# Reading a nanobody's interface with thioredoxin

The target is thioredoxin from Actinomycetota: MIELDAGTFEAAISDGPLLVDFWAPWCRPCKALEPILAELEATVPVAKLNVDDHPGLAARFDVLSIPTVTLFANGEPVSSLLGIRPKAHFTDWLTEVLPAAQVDADS

The starting nanobody, numbered sequentially like the target, is: QVQLQESGGGLVQPGGSLRLSCAASGSRFIVIRMGWYRQDPGKGRELVALILSDGSTRYAGSVKGRFTISRDNAKNTVYLEMSSLKPEDTAVYYCNAYPRVDTIPTLQFWGQGTQVTVSS

Structure prediction before any mutation:
């Protein structure tokens, strides 16, 4: 799971569907979410952004609380889940939102 | 609802000192983490210092050794003692807090900011 910073963030969200986990080291629910997100990496790439180090990026995407997991596609946020959730909630969410996020321009 | 009120900013000469305060108020809560960020016009906010409820701290490299963060848990107040101030420390300083509430996700709060200007 890649940790993003201000220099890598734009390229990462532009390459295709990406889950970004907005987190902090002192946030116990954020740490509890990590194993769930590791399992989701089989379905979609997952990266992390430390909100203590990057408050501007958190603010740009309206991250008012942590943990927040946002699905990005083509440089734009598609949908977010707030707080710790069971894996099944994440997989149901991705089933609903990921097909729209993977719209290809190829033919 | 948590509200943060900063105070202590102002104009100071290079080499001078200031003490910033940030008082947290609102419903009954325990603040997990408080911190200070600063922002130049046209730039993003950058971390200055953090303090956790257990007293552990973190500082940006540019202020280490010159700034000291502390907290008074009885008053729900965090302080930033700034010494050996330089013109590059000129910025709006913002207080930020994550209170511990029994709800998830953990919400963050920002103050309105206080101006620190270091010039001769």
């Amino acid at each position: 799971m890649i940790e993003l910073d201000a220099g890598t963030f734009e390229a990462a969200i532009s390459d295709g569907p990406l889950l970004v986990d907005f987190w902090a080291p002192w946030c116990r629910p954020c740490k509890a979410l990590e194993p769930i997100l590791a399992e989701l990496e089989a379905t979609v790439p997952v990266a992390k952004l430390n909100v203590d180090d990057h408050p501007g990026l958190a603010a740009r995407f309206d991250v008012l609380s942590i943990p927040t997991v946002t699905l990005f596609a083509n440089g734009e946020p598609v949908s977010s889940l707030l707080g710790i959730r069971p894996k099944a909630h994440f997989t149901d969410w991705l089933t609903e939102v990921l097909p729209a996020a993977q719209v290809d321009a190829d033919s | 609802q948590v509200q943060l009120q900063e105070s202590g900013g102002g104009l100071v000469q290079p080499g001078g000192s200031l003490r910033l305060s940030c008082a947290a108020s609102g419903s009954r809560f325990i603040v997990i983490r408080m911190g200070w960020y600063r922002q130049d016009p046209g730039k993003g906010r950058e971390l200055v210092a953090l303090i956790l409820s257990d007293g552990s701290t973190r500082y940006a490299g540019s202020v280490k050794g010159r700034f000291t963060i502390s907290r008074d848990n009885a008053k729900n107040t965090v302080y930033l003692e700034m010494s050996s101030l330089k013109p590059e420390d000129t910025a709006v300083y913002y207080c930020n807090a994550y209170p511990r509430v029994d709800t998830i996700p953990t919400l963050q709060f920002w103050g309105q900011g206080t101006q620190v200007t270091v010039s001769s």

All structures and binding effects here are computed estimates that experiments have yet to confirm.

## Step 1

Q: Should I worry that p.Arg33Lys/p.Gln108Leu might wreck binding?

A: Yes, predicted binding is far worse, so the starting design remains the reference. Binder Arg33 lies against target Trp26 and forms a salt bridge with Asp52, while binder Gln108 hydrogen-bonds to the backbone of target Val63 and Leu64. The variant has no reliable pose, and neither replacement can be singled out.

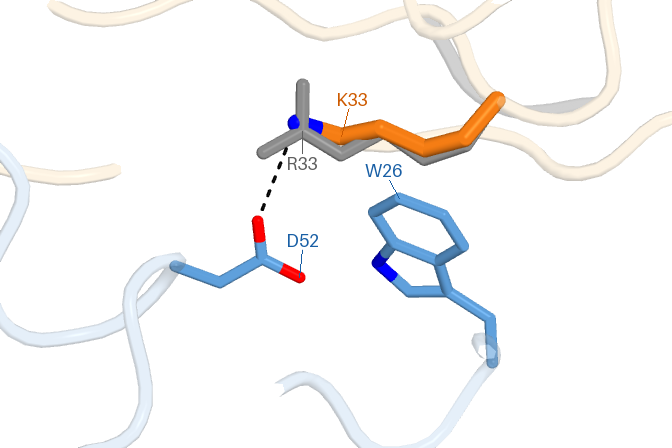
p.Arg33Lys beside target Trp26 and Asp52, with the old side chain gray, the new one orange and the target blue. Here and below, any dashes link polar atoms that lie close in one sampled model; the description keeps to bonds found in a majority of the models.

## Step 2

Q: Where does p.Arg58Asn/p.Thr106Arg stand relative to the reference?

A: Far behind in predicted binding. Neutral asparagine cannot reproduce the salt bridge from CDR2's Arg58 to target Asp53. Arginine also adds bulk and charge where CDR3's Thr106 pairs backbones with target Ile66. Either could explain why no dependable pose emerges.

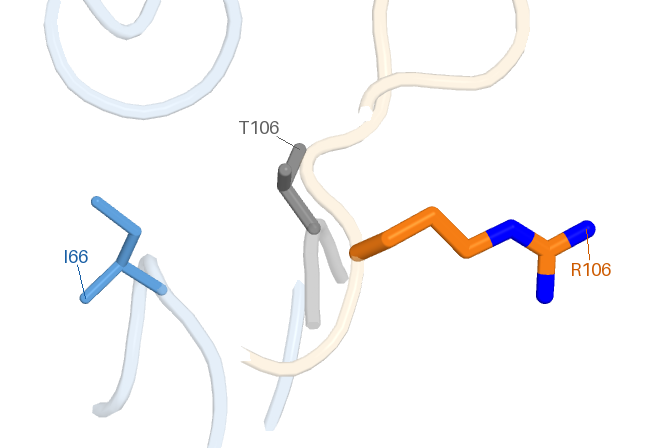
p.Thr106Arg near target Ile66, overlaid on the earlier pose.

## Step 3

Q: True or false: p.Arg58Tyr/p.Tyr98Phe strengthens binding.

A: False; modelled binding is much weaker. The charge facing target Asp53 disappears, as does the hydroxyl of CDR3's Tyr98, a residue that rests against target Trp26 and Ile66. The new contacts are uncertain.

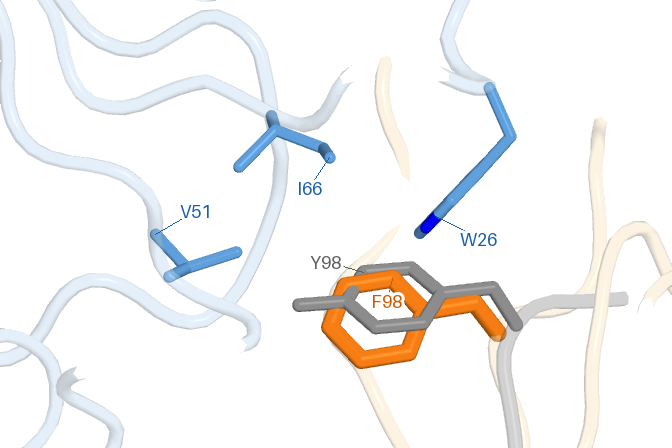
p.Tyr98Phe among target Trp26, Val51 and Ile66, overlaid on the earlier pose.

## Step 4

Q: What happens when the binder carries p.Arg58Asn/p.Tyr98Phe?

A: Binding probably deteriorates sharply, again without a trustworthy pose. Losing the bridge to target Asp53 is a plausible common thread, though the missing tyrosine hydroxyl may also matter.

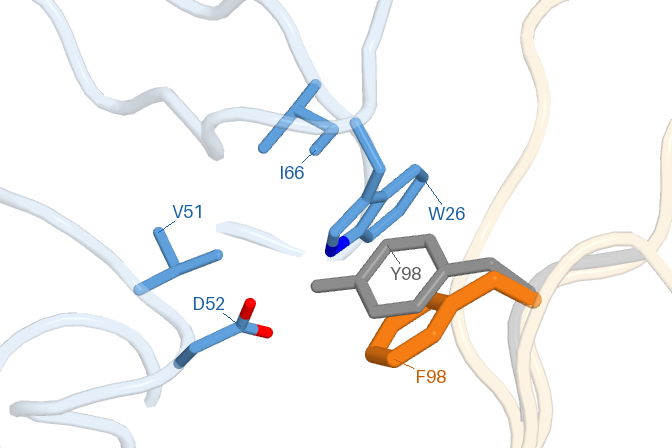
p.Tyr98Phe near target Trp26, Val51, Asp52 and Ile66, overlaid on the earlier pose.

## Step 5

Q: Briefly: p.Ile104Tyr/p.Pro105Met and binding?

A: A large predicted improvement, making this the reference. In CDR3, Ile104 touched target Pro29 and Gly83, and Pro105 touched target Ser65 and Leu82. Now Tyr104 makes a backbone hydrogen bond with target Ile84, while Met105 only grazes the surface.

Further along, binder Thr106 settles against target Trp26 and Ile66, and binder Leu107 against Ser65. Removing a rigid proline may let the loop seat better, although the replacements share the credit.

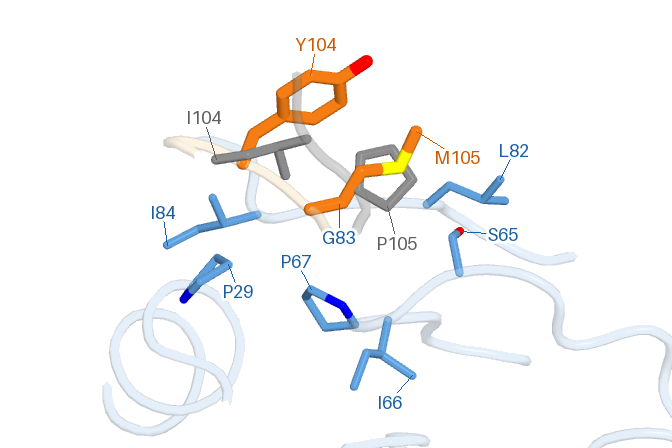
p.Ile104Tyr/p.Pro105Met with target Pro29, Ser65, Leu82, Gly83 and Ile84.

## Step 6

Q: I'm worried p.Arg33Trp/p.Thr106Tyr might ruin binding. Should I be?

A: Yes, a steep decline is predicted, with no convincing pose. Tryptophan cannot form a salt bridge with target Asp52, and both new rings may crowd target Trp26, which the old residues touched.

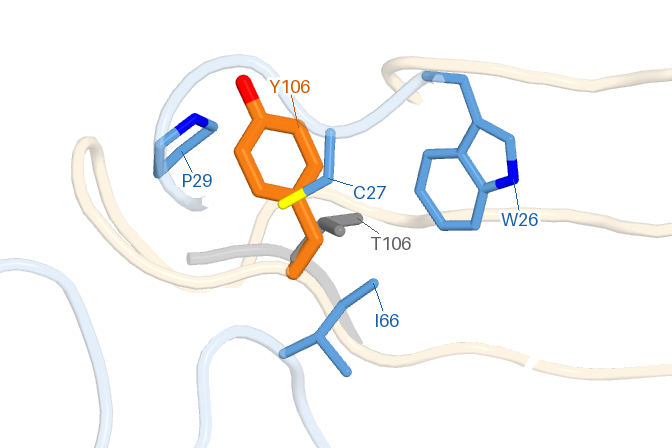
p.Thr106Tyr with target Trp26, Cys27, Pro29 and Ile66.

## Step 7

Q: Where does p.Arg33Trp/p.Leu107Ser fall against the reference?

A: Far behind in computed binding, with its placement unresolved. The charge facing target Asp52 is again missing, and little serine may lose leucine's contact with target Ser65.

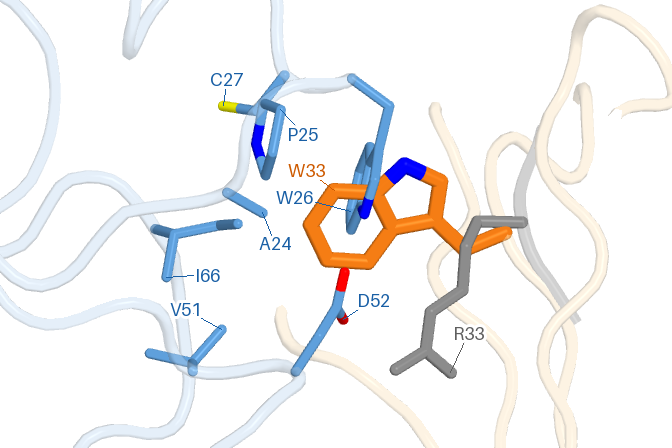
p.Arg33Trp near target Trp26 and Asp52, overlaid on the earlier pose.

## Step 8

Q: True or false: p.Arg58Gly/p.Val101Thr tightens binding.

A: False; binding is expected to weaken greatly, and no firm pose appears. Glycine removes the side chain that reached target Asp53. Threonine puts a polar group where CDR3's Val101 met the nonpolar ring of target Pro29.

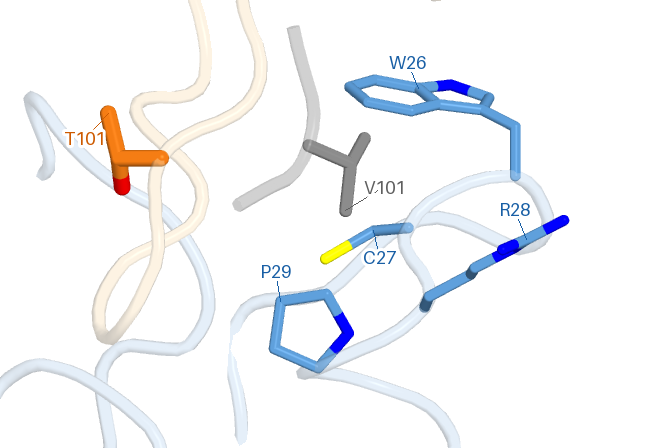
p.Val101Thr near target Trp26, Cys27, Arg28 and Pro29, overlaid on the earlier pose.

## Step 9

Q: What does p.Leu50Tyr/p.Thr103Ile do to binding?

A: It probably deteriorates a great deal. Binder position 50 still meets target Asp52, position 103 still skims target Pro29 and Ile84, and binder Met105 even gains contact with Gly83. These contacts do not explain the decline.

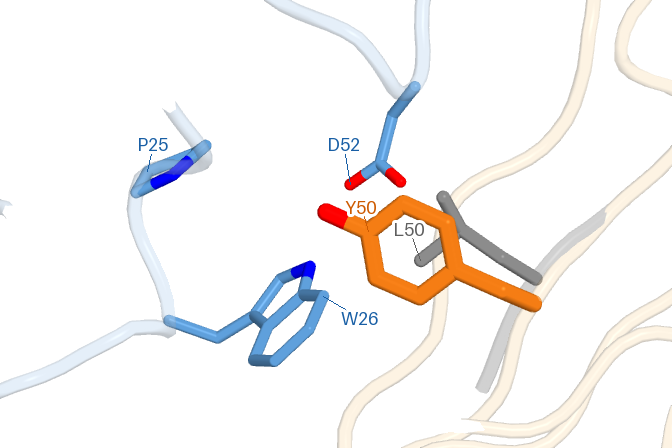
p.Leu50Tyr with target Pro25, Trp26 and Asp52.

## Step 10

Q: In short: p.Thr106Ile/p.Leu107Arg and binding?

A: Predicted binding improves, and this becomes the reference. Binder Ile106 keeps the backbone bond to target Ile66, while its side-chain contacts shift from Trp26 and Ile66 toward Cys27 and Pro29. Binder Arg107 only brushes target Leu64 and Ser65, but neighbouring Met105 now nestles against Ser65 and Leu82.

Isoleucine is branched like threonine but nonpolar, which plausibly suits this hydrophobic patch. Its separate contribution is untested.

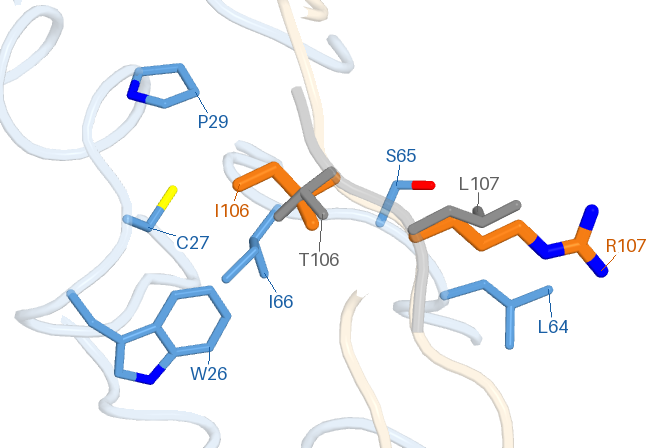
p.Thr106Ile/p.Leu107Arg with target Trp26, Cys27, Pro29, Leu64, Ser65 and Ile66.

## Step 11

Q: Is there reason to fear p.Arg33Ser/p.Leu50Pro?

A: Yes, modelled binding worsens severely and the pose is uncertain. Both original residues contacted target Asp52. Serine is short and uncharged, and proline may distort the binder strand at position 50.

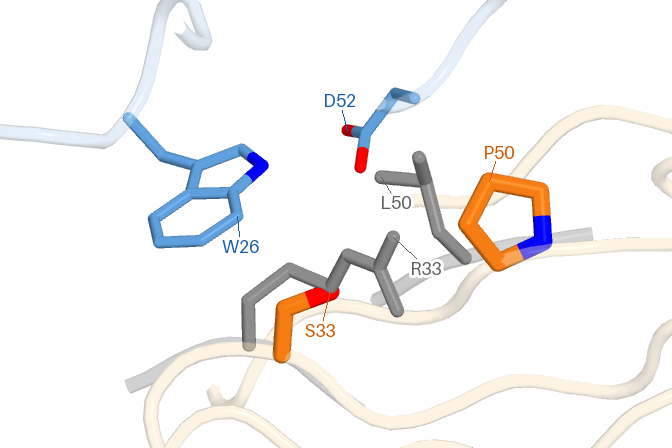
p.Arg33Ser/p.Leu50Pro with target Trp26 and Asp52.

## Step 12

Q: How does p.Pro99Ala/p.Gln108Leu compare with the reference?

A: It moves ahead in predicted binding and becomes the new reference. Binder position 99 has no lasting target contact before or after. Binder Leu108 gives up the hydrogen bond to target Val63 but keeps the backbone pairing and side-chain contact with Leu64. Binder Tyr98 gains target Val51, and Met105 gains Gly83.

Leucine may suit its nonpolar neighbour, or alanine may relax the loop. Leu108 also appeared in step 1, so its effect seems to depend on the accompanying residues.

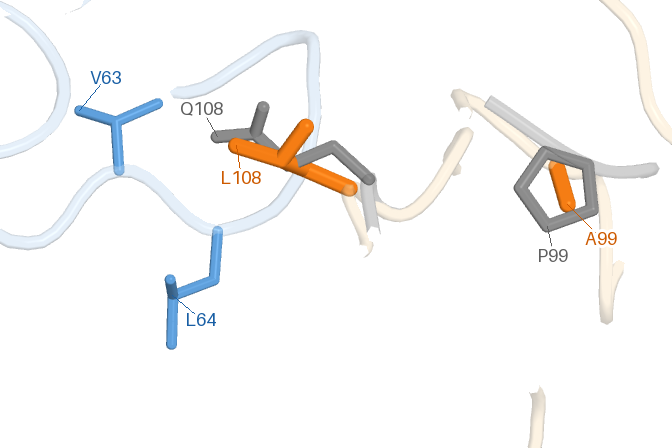
p.Pro99Ala/p.Gln108Leu with target Val63 and Leu64.

## Step 13

Q: True or false: p.Arg33Lys/p.Arg100Ala strengthens binding.

A: False; computed binding drops sharply. Binder Lys33 preserves the contacts with target Trp26 and Asp52, while Ala100 loses a faint touch on Pro29. In the framework, Tyr37 loses its hydrogen bond to the target Asp52 backbone, and Trp110 leaves target Pro55. Keeping a positive charge at 33 is apparently not enough here.

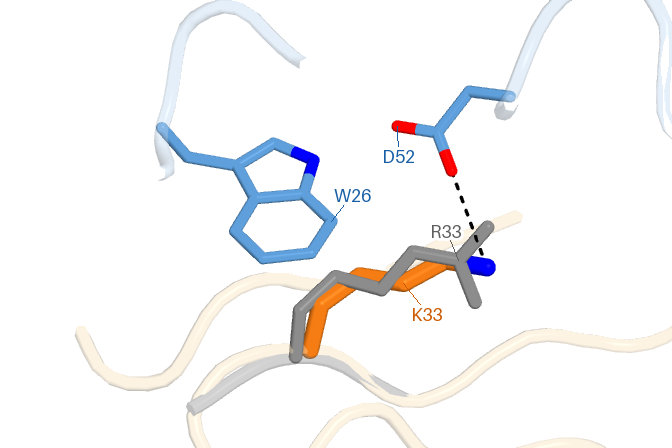
p.Arg33Lys with target Trp26 and Asp52.

## Step 14

Q: What happens to binding with p.Tyr98Asn/p.Leu108Phe?

A: It probably becomes far weaker. Binder Asn98 retains target Trp26 but loses Val51 and Ile66, which the larger Phe108 now reaches. The framework contacts lost in step 13 disappear here too, suggesting that filling the space from another position unsettles the wider fit.

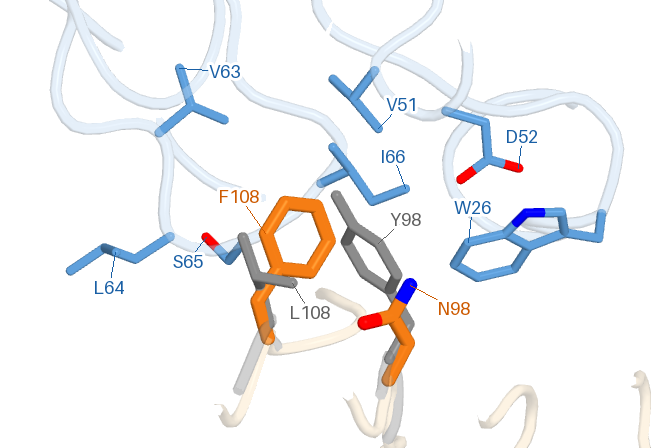
p.Tyr98Asn/p.Leu108Phe with target Trp26, Val51, Leu64 and Ile66.

## Step 15

Q: Briefly: p.Leu52Gly/p.Tyr98Ser and binding?

A: A large predicted impairment. Binder Gly52 loses leucine's contact with target Trp26, and Ser98 keeps Trp26 but not Val51 or Ile66. Binder Leu108 picks up target Ile66, while Ile106 loses Cys27. The smaller side chains likely leave this hydrophobic surface poorly covered.

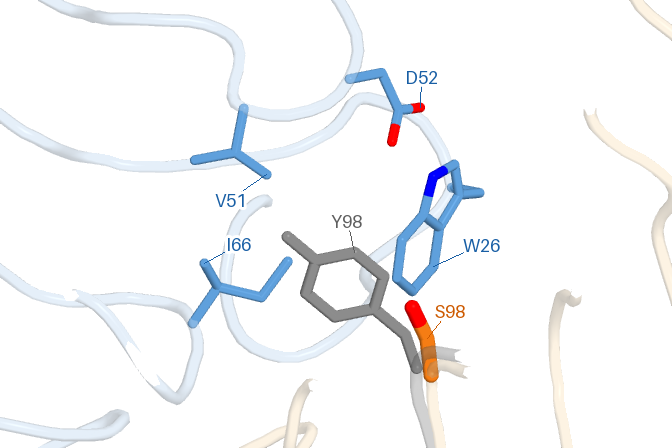
p.Tyr98Ser with target Trp26, Val51, Asp52 and Ile66.

## Step 16

Q: Should I worry about p.Ile32Trp/p.Tyr98Asp?

A: Yes, binding is expected to be much worse, and no credible pose results. Tryptophan may be too large where CDR1's Ile32 met target Trp26. Aspartate brings a negative charge into a nonpolar site near target Asp52.

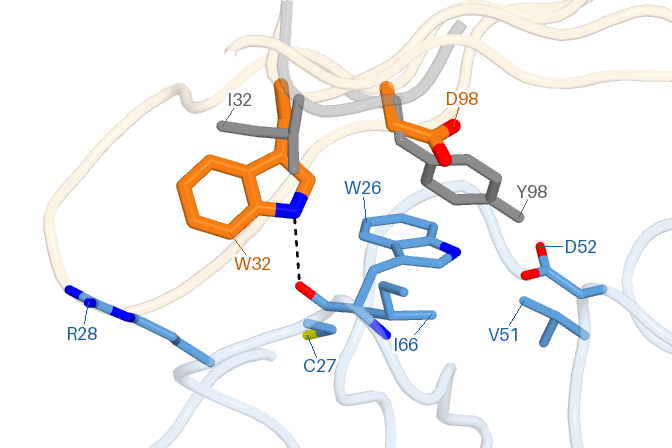
p.Ile32Trp/p.Tyr98Asp with target Trp26, Val51, Asp52 and Ile66.

## Step 17

Q: Where does p.Leu52Glu/p.Tyr98Arg stand?

A: Far behind the reference in predicted binding. Two residues that touched target Trp26 become charged, and the nanobody adopts a different pose. Binder Arg98 forms a salt bridge with target Asp62 and a hydrogen bond to the Pro77 backbone, but binder Glu52 sits near that same negative Asp62. The new contacts apparently cannot replace the old site.

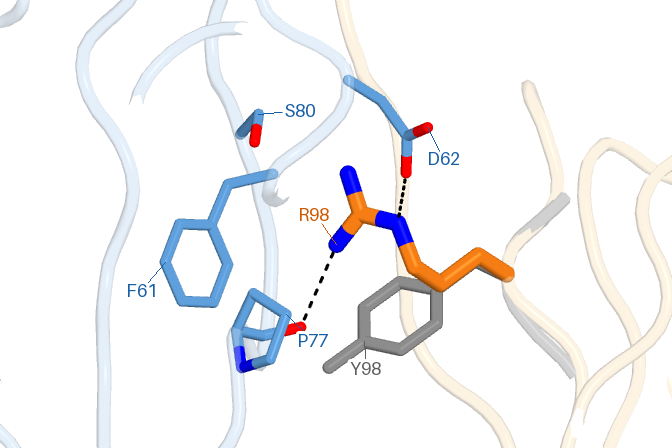
p.Tyr98Arg with target Phe61, Asp62, Pro77 and Ser80, the old binder overlaid on the new pose.

## Step 18

Q: True or false: p.Arg58Asn/p.Arg107Gly improves binding.

A: False; modelled binding falls greatly. Binder Asn58 no longer engages target Asp53, while Gly107 skims target Leu64 and Ser65 much as arginine did. The lost salt bridge is the likelier cause, though glycine could also loosen the loop.

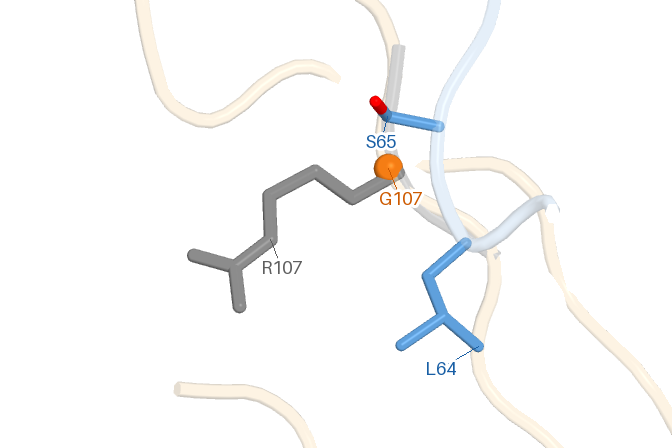
p.Arg107Gly with target Leu64 and Ser65.

## What this target wants

The best design comes from step 12 and carries p.Pro99Ala/p.Ile104Tyr/p.Pro105Met/p.Thr106Ile/p.Leu107Arg/p.Gln108Leu. It has a confidently modelled interface and far better predicted binding than the start.

Its sequence is: QVQLQESGGGLVQPGGSLRLSCAASGSRFIVIRMGWYRQDPGKGRELVALILSDGSTRYAGSVKGRFTISRDNAKNTVYLEMSSLKPEDTAVYYCNAYARVDTYMIRLFWGQGTQVTVSS

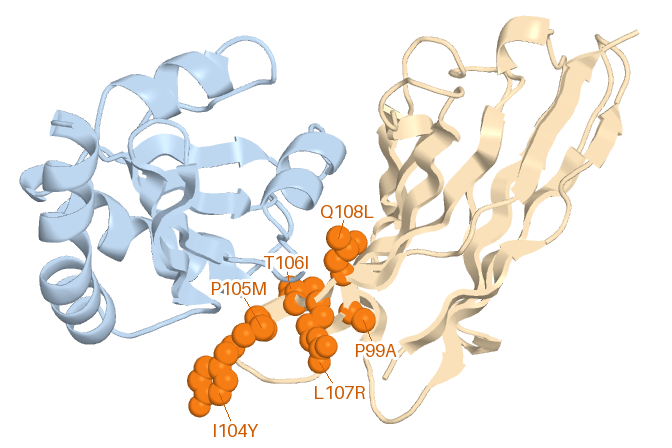
The final complex, with the target pale blue, the binder pale orange and the changed side chains as orange spheres.

The predictions favor surrounding target Trp26 with the binder's hydrophobic Ile32, Leu52 and Ile106, its aromatic Tyr98, and Arg33. They favor arginines at binder positions 33 and 58, facing target Asp52 and Asp53, with Leu50 and framework Tyr37 and Trp110 supporting that side.

In CDR3, they favor backbone hydrogen bonds from Tyr104, Ile106 and Leu108 to target Ile84, Ile66 and Leu64, respectively, with medium-sized nonpolar side chains at 105, 106 and 108.

They disfavor replacing Arg33 or Arg58, shrinking or charging binder positions 52 and 98, and adding bulky rings around target Trp26. Because every replacement was tested in a pair, each single-position preference remains an inference.